Researcher: The target is a glyoxalase from Methylobacterium sp. Leaf86: MNGDVGSTGGAILDHIEFAVADAERSRRFYEGALGSLGISVVIRLGPERSRTGGTRYGMGQDGYPRIWFHDGEAPGTPIHLALATSKRDIVNAFHRAALAAGGIDNGAPGIREQYHPSYYAAFVRDPDGNNIEVVCQVSN

The starting nanobody, numbered sequentially along its chain, is: EVQLVESGGGQVETGGSLRLSCQASGSGTDEYTYAWFRQRPGKEREFVATIVNDDGTTTYGSSVKGRFTISRDNAKSTVYLQMNSLKPEDTAVYYCYALLGFKRSWGQGTQVTVSS

Modelled complex:
Amino acid sequence: MNGDVGSTGGAILDHIEFAVADAERSRRFYEGALGSLGISVVIRLGPERSRTGGTRYGMGQDGYPRIWFHDGEAPGTPIHLALATSKRDIVNAFHRAALAAGGIDNGAPGIREQYHPSYYAAFVRDPDGNNIEVVCQVSN
Amino acid sequence: EVQLVESGGGQVETGGSLRLSCQASGSGTDEYTYAWFRQRPGKEREFVATIVNDDGTTTYGSSVKGRFTISRDNAKSTVYLQMNSLKPEDTAVYYCYALLGFKRSWGQGTQVTVSS
């Protein structure tokens, strides 16, 4: 059996990982914010299994940790992450859930015409200032 | 690396119950996250339940929440899936899954058949 659940075929990103100031705070935010995408924590690695001596969390849709964050070192410059979905309703649900989880609004759901007419996205800042975007690019 | 062997599958009537077991062997079995997936006839493999390593947090697929319960017994290196209120659409091959970091392990699967 392969472990390639949810594959987009030919995608080059296996996973990402970034530093956060407080892994437990970030876990609470991301579990709230990304639930509509079916993304939840699938693994926690404690200090003894962490390069920094902090806690590492891995999150994913289908049991494979695609999005990781950890503490135990200073966060870097804020990053911009865009997560894809095929449904505009999921973009809307993400925005509501991320704000309810304590995120800072950085762009309400809507068309971003400057990119193209089908680019429907929302943006929320996480606790460390990272710009988290969910985007649907499917033509209506 | 761990090796996983499922058991407890079989045929059961609608409304019945089954308990699946997954025996894990190898080093560090208590440090893994475990999950169950299933593949229904003609469908892609789908997530059923997970029990996260360390704190034991559980998550369930929407079609099974409230009816299925995942648990683990570290002393026996065994993961269970208690399946209650079974329906014909629960008929599938059920696979045990283990994860540590990026290391994924799959069992060979056990057939569950729910008859009307």

Modeller: All the structures and binding effects we discuss are computed, not measured.

Researcher: Are lysine in place of Thr59 and aspartate in place of Gly101 harmful or helpful?

Modeller: Helpful in the predictions, so this variant becomes the template. Both old residues only graze the target. In CDR2, Lys59 forms a salt bridge with the target's Glu31 and a hydrogen bond to its Val41 backbone. In CDR3, Asp101 rests on the target's Leu45 and pairs with Arg56. Either new charge pairing could contribute.

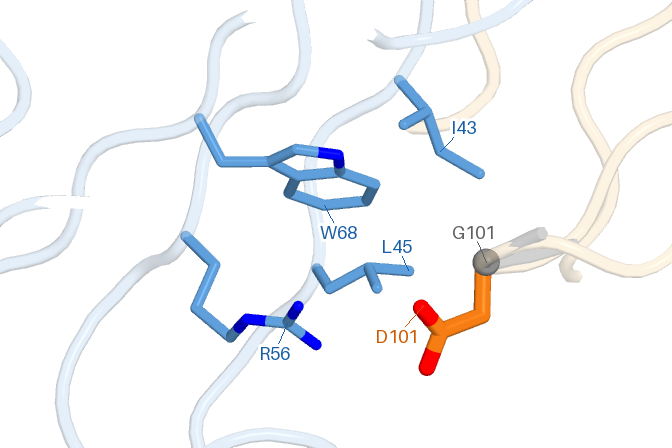
Aspartate in place of Gly101 near the target's Leu45 and Arg56, with the old residue gray, the new orange and the target blue. Throughout, dashed lines are the polar contacts of just the one model drawn; some don't hold up in repeat predictions, and the text doesn't count them.

Researcher: Is isoleucine in place of Thr33 a gain, a loss or neutral?

Modeller: A large predicted loss. This CDR1 threonine hydrogen-bonds to the target's Val42 backbone. Isoleucine touches Ile43 but has no hydroxyl to make that bond, which probably explains the cost.

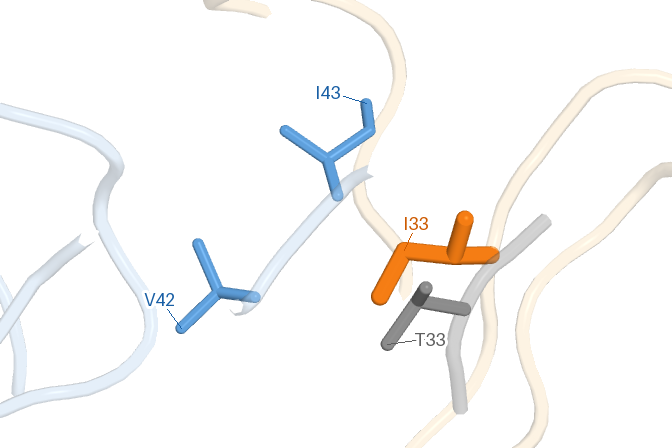
Isoleucine in place of Thr33, beside the target's Val42 and Ile43.

Researcher: Is a variant with alanine in place of Val52 and isoleucine in place of Asp101 worse than the template?

Modeller: Yes, far worse, as modelled. Ala52 loses valine's light contact with the target's Val41–Arg44 strand. Ile101 still meets Leu45 but cannot pair with Arg56. The binder's Thr33 also loses its hydrogen bond.

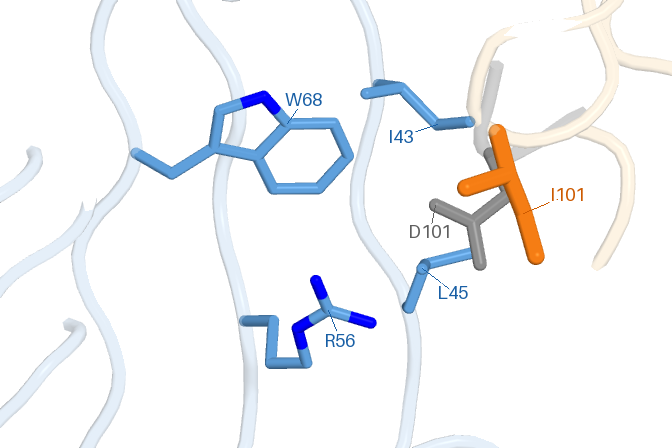
Isoleucine in place of Asp101, near the target's Leu45 and Arg56.

Researcher: Does phenylalanine in place of Arg104 help or harm?

Modeller: It is predicted to harm. This CDR3 arginine pairs with the target's Asp4, bonds to the Val5 backbone and lies against Tyr64. The rigid, uncharged ring only brushes Val5 and Tyr64, apparently a poor exchange.

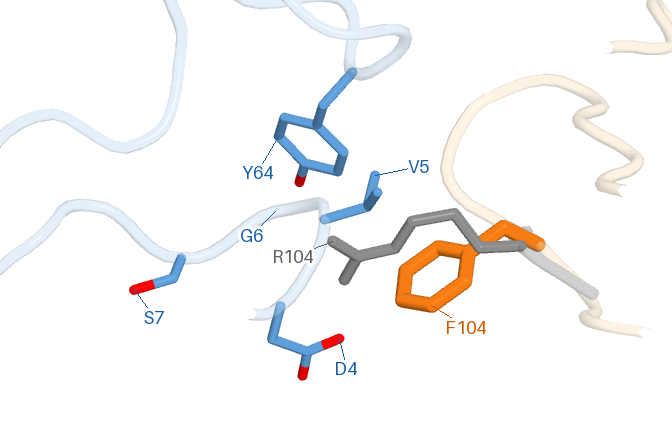
Phenylalanine in place of Arg104, with the target's Asp4, Val5 and Tyr64.

Researcher: How would you label valine in place of Thr33 with threonine in place of Tyr97?

Modeller: A large computed loss. Valine has threonine's shape but, like isoleucine, forfeits the bond to the target's Val42. In CDR3, Thr97 seems too short to replace tyrosine's packing on the target's Val5 and its bond to the Gly63 backbone. Either could be responsible.

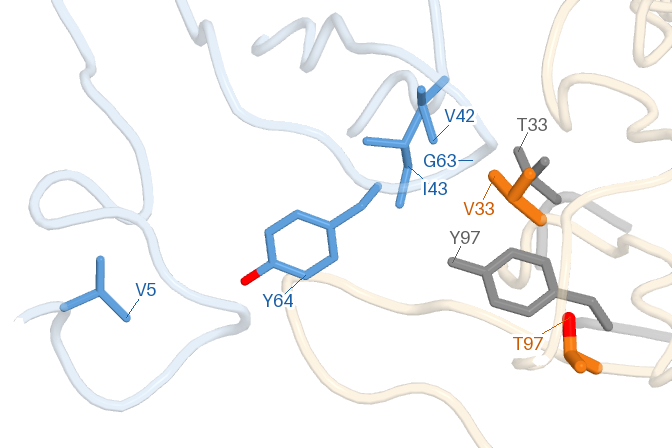
Valine in place of Thr33 and threonine in place of Tyr97, with the target's Val42 and Gly63.

Researcher: Is binding worse with glutamate in place of Asn53?

Modeller: Yes, it is expected to be. Glutamate gains a salt bridge to the target's Arg49 but gives up asparagine's bond to the Arg44 backbone, and the binder's Thr33 loses its bond too. Holding that strand seems to matter more than the added charge.

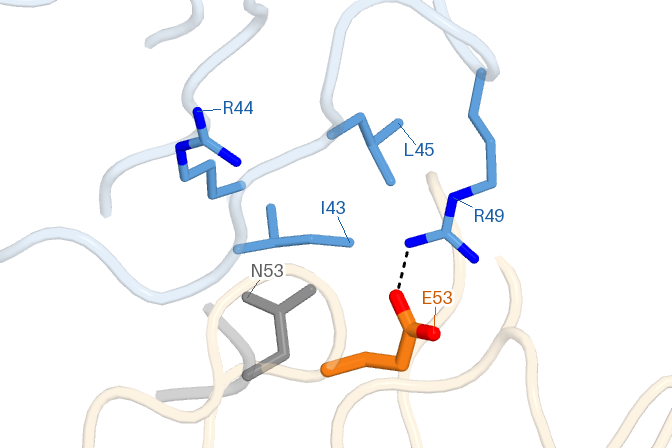
Glutamate in place of Asn53, near the target's Arg44 and Arg49.

Researcher: Are valine in place of Leu99, glycine in place of Asp101 and leucine in place of Phe102 harmful or helpful?

Modeller: Very harmful, by prediction, and no reliable pose emerges. In the template, Leu99 sits on the target's Ile43 and Pro65, Asp101 pairs with Arg56, and Phe102 lies against His15, Tyr64 and Trp68. I cannot say what replaces those contacts.

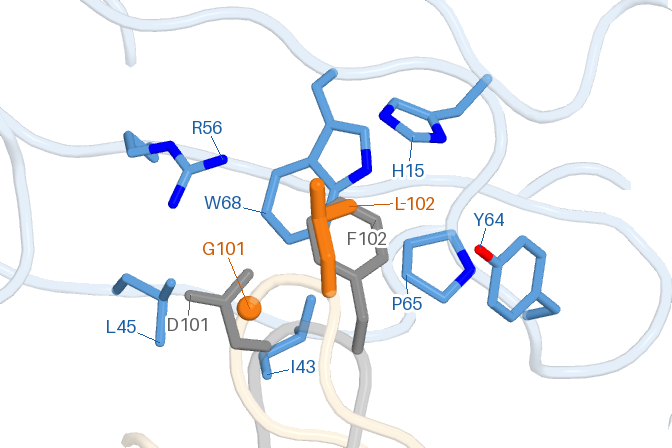
Leucine in place of Phe102 and glycine in place of Asp101, with the target's Arg56, Tyr64 and Trp68.

Researcher: And valine in place of Leu99 alone: gain, loss or neutral?

Modeller: A predicted gain, and the new template. Valine touches the target's Ile43 and Pro65 more lightly than leucine, while the binder's Asn53 settles against Ile43. A smaller side chain may let its neighbours seat better. The previous loss therefore probably involves the other mutations.

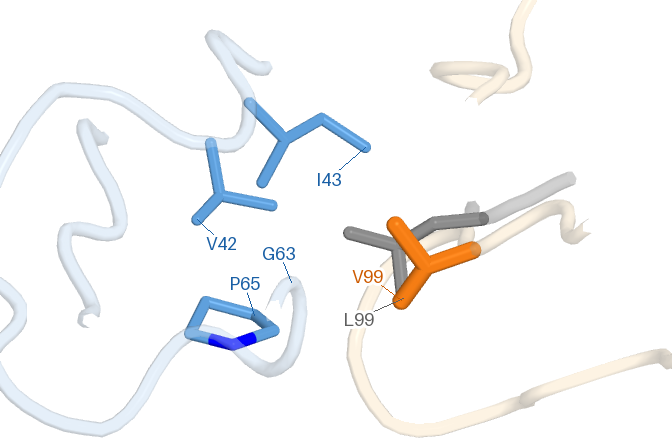
Valine in place of Leu99, beside the target's Ile43 and Pro65.

Researcher: Do asparagine in place of Val52 and glycine in place of Asp101 make things worse?

Modeller: Yes, much worse in the model. Polar Asn52 gives up valine's hydrophobic contact with the target's Val41, and glycine has no side chain to reach Leu45 or Arg56. The binder's Thr33 again loses its bond.

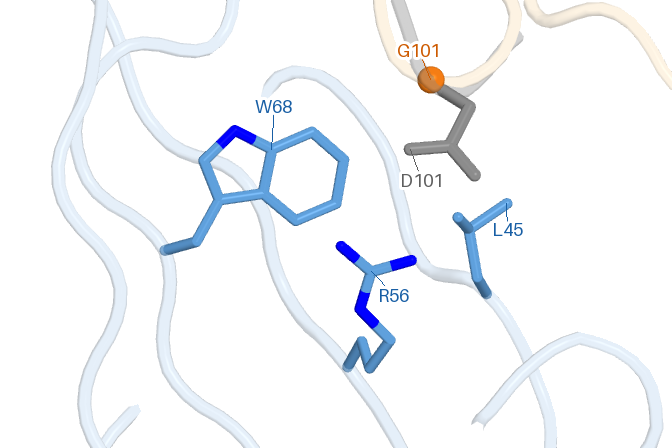
Glycine in place of Asp101, with the target's Leu45, Arg56 and Trp68.

Researcher: Does asparagine in place of Asp54, with glycine in place of Asp101, help or harm?

Modeller: It harms predicted binding greatly. Asn54 still lies against the target's Arg44, but the salt bridges to Arg44 and Arg56 both vanish. Removing acids from this arginine-rich surface is the likely cause, though their shares are unknown.

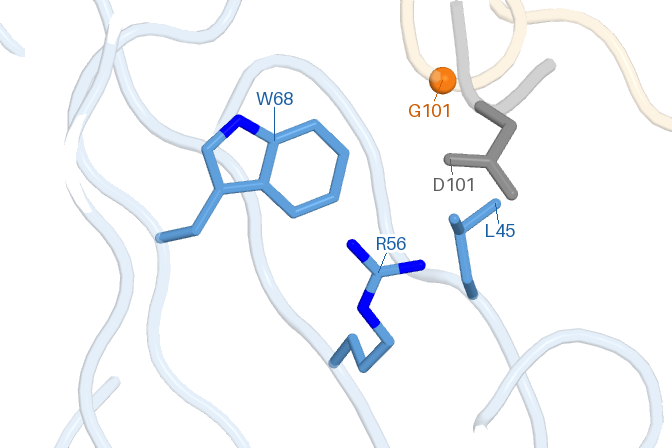
Glycine in place of Asp101, near the target's Leu45 and Arg56.

Researcher: What label fits phenylalanine in place of Leu100, lysine in place of Asp101 and tryptophan in place of Phe102?

Modeller: A modelled loss. Position 100 trades the target's Arg49 for Leu45, and Trp102 keeps phenylalanine's contacts while adding a hydrogen bond to His15. Lys101, however, puts a positive charge beside Arg56, which may outweigh that.

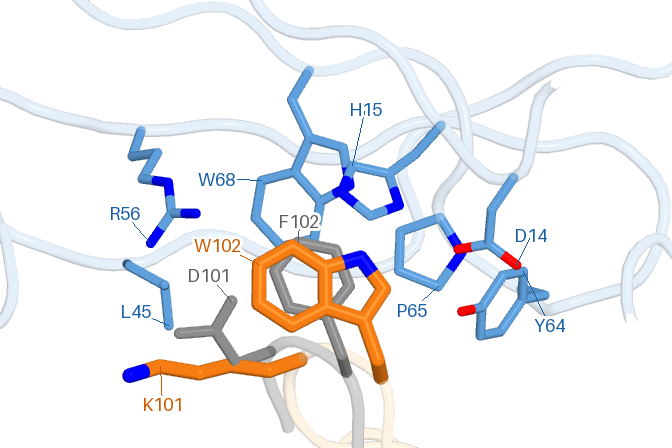
Tryptophan in place of Phe102 and lysine in place of Asp101, with the target's His15, Arg56 and Trp68.

Researcher: Is isoleucine in place of Leu100 worse than the template?

Modeller: No, it is predicted to be about equivalent, and is not kept. Isoleucine retains the target's Arg49 and adds Ile43, but the binder's Asp101 slips off Leu45, perhaps cancelling the benefit.

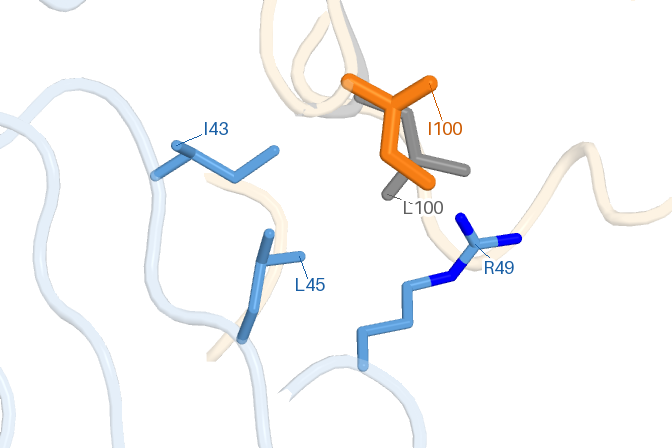
Isoleucine in place of Leu100, among the target's Ile43, Leu45 and Arg49.

Researcher: Is tryptophan in place of Val52 harmful or helpful?

Modeller: Very harmful, as computed. It reaches beyond the target's Val41 to Arg44 and Tyr57, but the pose shifts and the binder's Thr33 loses its bond. The bulky ring probably pries the binder out of position.

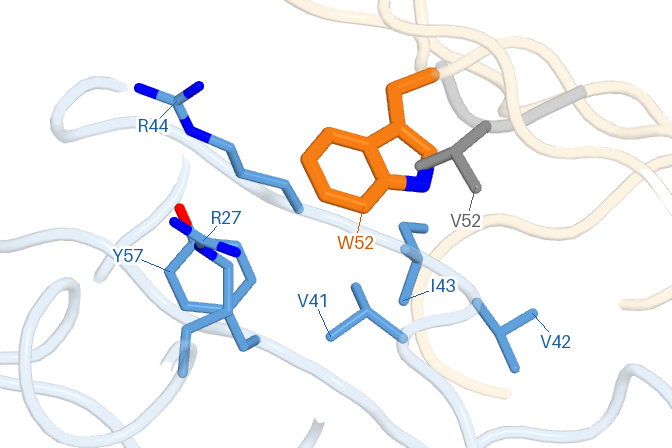
Tryptophan in place of Val52, with the target's Val41, Arg44 and Tyr57.

Researcher: Gain, loss or neutral for serine in place of Asn53 with threonine in place of Arg104?

Modeller: A predicted loss. Ser53 bonds to the target's Arg44 backbone and to Arg49 but leaves Ile43, and the binder's Glu31 loses its salt bridge to Arg49. Thr104 keeps Tyr64 and removes a like charge near Arg66, yet the pair still falls short.

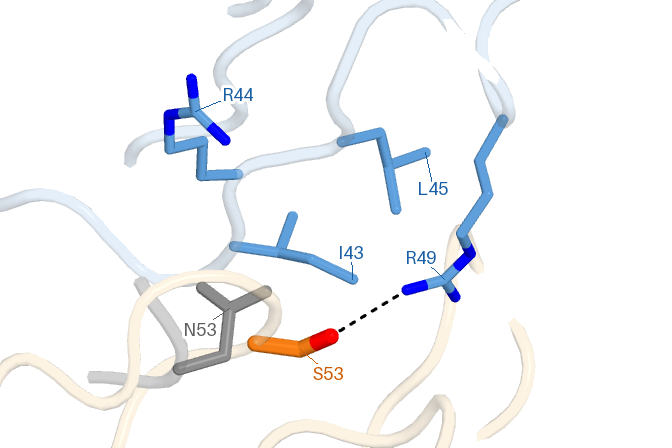
Serine in place of Asn53, near the target's Ile43, Arg44 and Arg49.

Researcher: Is the variant with serine in place of Thr57, isoleucine in place of Leu100 and asparagine in place of Phe102 worse?

Modeller: No, it is predicted to be better and becomes the template. Asn102 keeps phenylalanine's neighbours on the target and adds hydrogen bonds to Tyr64, Trp68 and the Pro65 backbone. Ile100 spreads across Ile43, Leu45 and Arg49, while position 57 makes no lasting contact either way. Since Ile100 alone was neutral, Asn102 is a plausible contributor, though never tested alone.

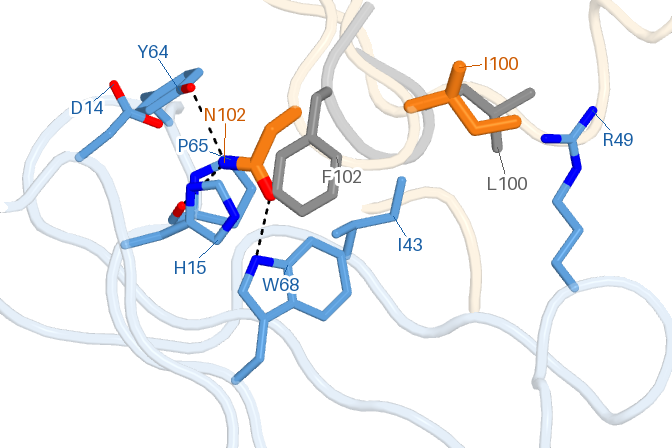
Asparagine in place of Phe102 and isoleucine in place of Leu100, with the target's Ile43, Tyr64, Pro65 and Trp68.

Researcher: Does tyrosine in place of Val99 help or harm?

Modeller: It is predicted to harm severely, leaving no trustworthy pose. Valine sits lightly by the target's Ile43 and Pro65. As it also outperformed leucine, the space probably cannot take a ring.

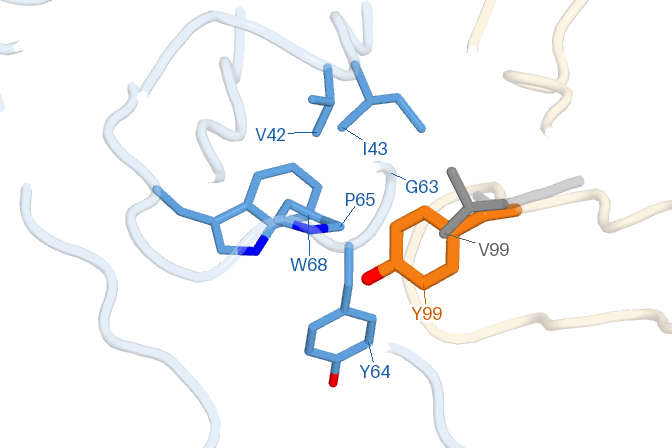
Tyrosine in place of Val99, near the target's Ile43, Tyr64 and Pro65.

Researcher: How would you label asparagine in place of Asp54, aspartate in place of Asn102 and asparagine in place of Arg104?

Modeller: A large computed loss, with no dependable pose. Asn54 lacks the charge to pair with the target's Arg44, aspartate cannot donate a hydrogen bond to the Pro65 backbone, and Asn104 has less reach toward Tyr64. These are only chemical guesses.

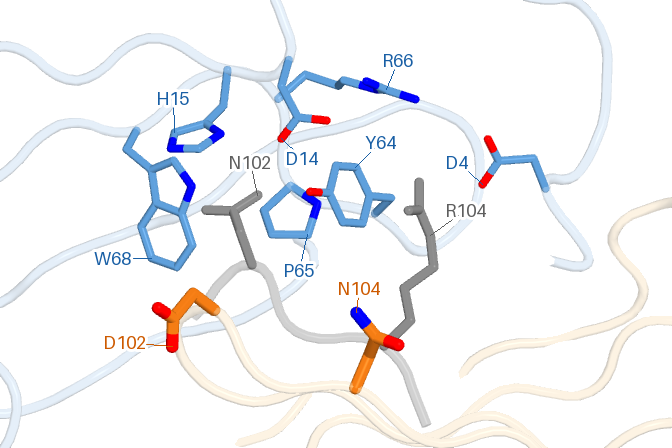
Aspartate in place of Asn102 and asparagine in place of Arg104, laid onto the template's pose near the target's Tyr64, Pro65 and Trp68.

Researcher: Is binding worse with tyrosine in place of Asp54, serine in place of Ile100 and leucine in place of Arg104?

Modeller: No, it is modelled as about equal, so the template stays. Tyr54 exchanges a salt bridge for packing on the target's Arg44 and Tyr57. Ser100 loses most of isoleucine's contact, while Leu104 keeps Tyr64 without a like charge near Arg66. Gains and losses may balance.

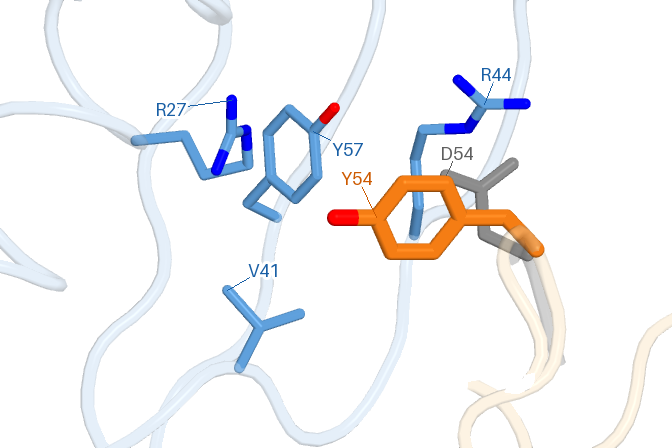
Tyrosine in place of Asp54, beside the target's Arg44 and Tyr57.

Researcher: Which design is best overall?

Modeller: The one carrying Ser57, Lys59, Val99, Ile100, Asp101 and Asn102. It is predicted to bind far better than the start, with a confidently modelled interface: EVQLVESGGGQVETGGSLRLSCQASGSGTDEYTYAWFRQRPGKEREFVATIVNDDGSTKYGSSVKGRFTISRDNAKSTVYLQMNSLKPEDTAVYYCYAVIDNKRSWGQGTQVTVSS

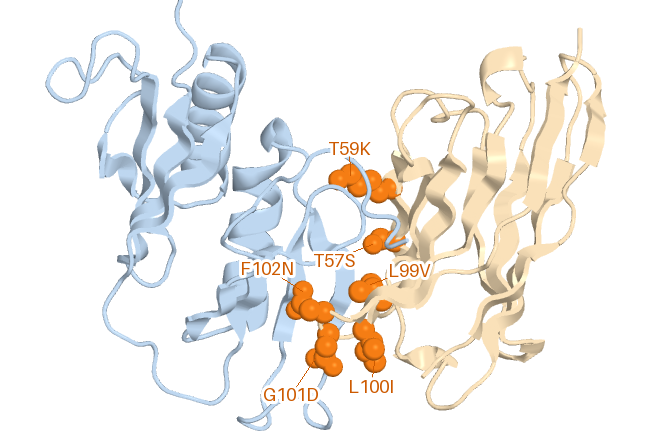
The final complex, with the target pale blue, the binder pale orange and side chains that differ from the start as orange spheres.

Researcher: What does this target want from a binder?

Modeller: The predictions favor a close fit along the target's Val41–Arg44 strand, using the binder's Thr33 hydroxyl and Asn53 for backbone hydrogen bonds and a compact, hydrophobic Val52. They favor acids at 31, 54 and especially 101, facing the target's Arg49, Arg44 and Arg56, although the evidence for 54 and 101 comes from combined mutations.

Along the target's Gln61–Trp68 stretch, the favored design uses Lys59 and Tyr97 to bond to backbone, a small Val99, and Asn102, whose amide can both donate and accept hydrogen bonds. Position 100 takes leucine or isoleucine, and 54 and 104 tolerate some replacements in combination.

The predictions argue against bulky rings at 52 or 99, phenylalanine at 104, losing the hydroxyl at 33, glutamate at 53, and a neutral or positive residue at 101. Extra contacts seem to help little when they cost the backbone bonds holding the binder in place.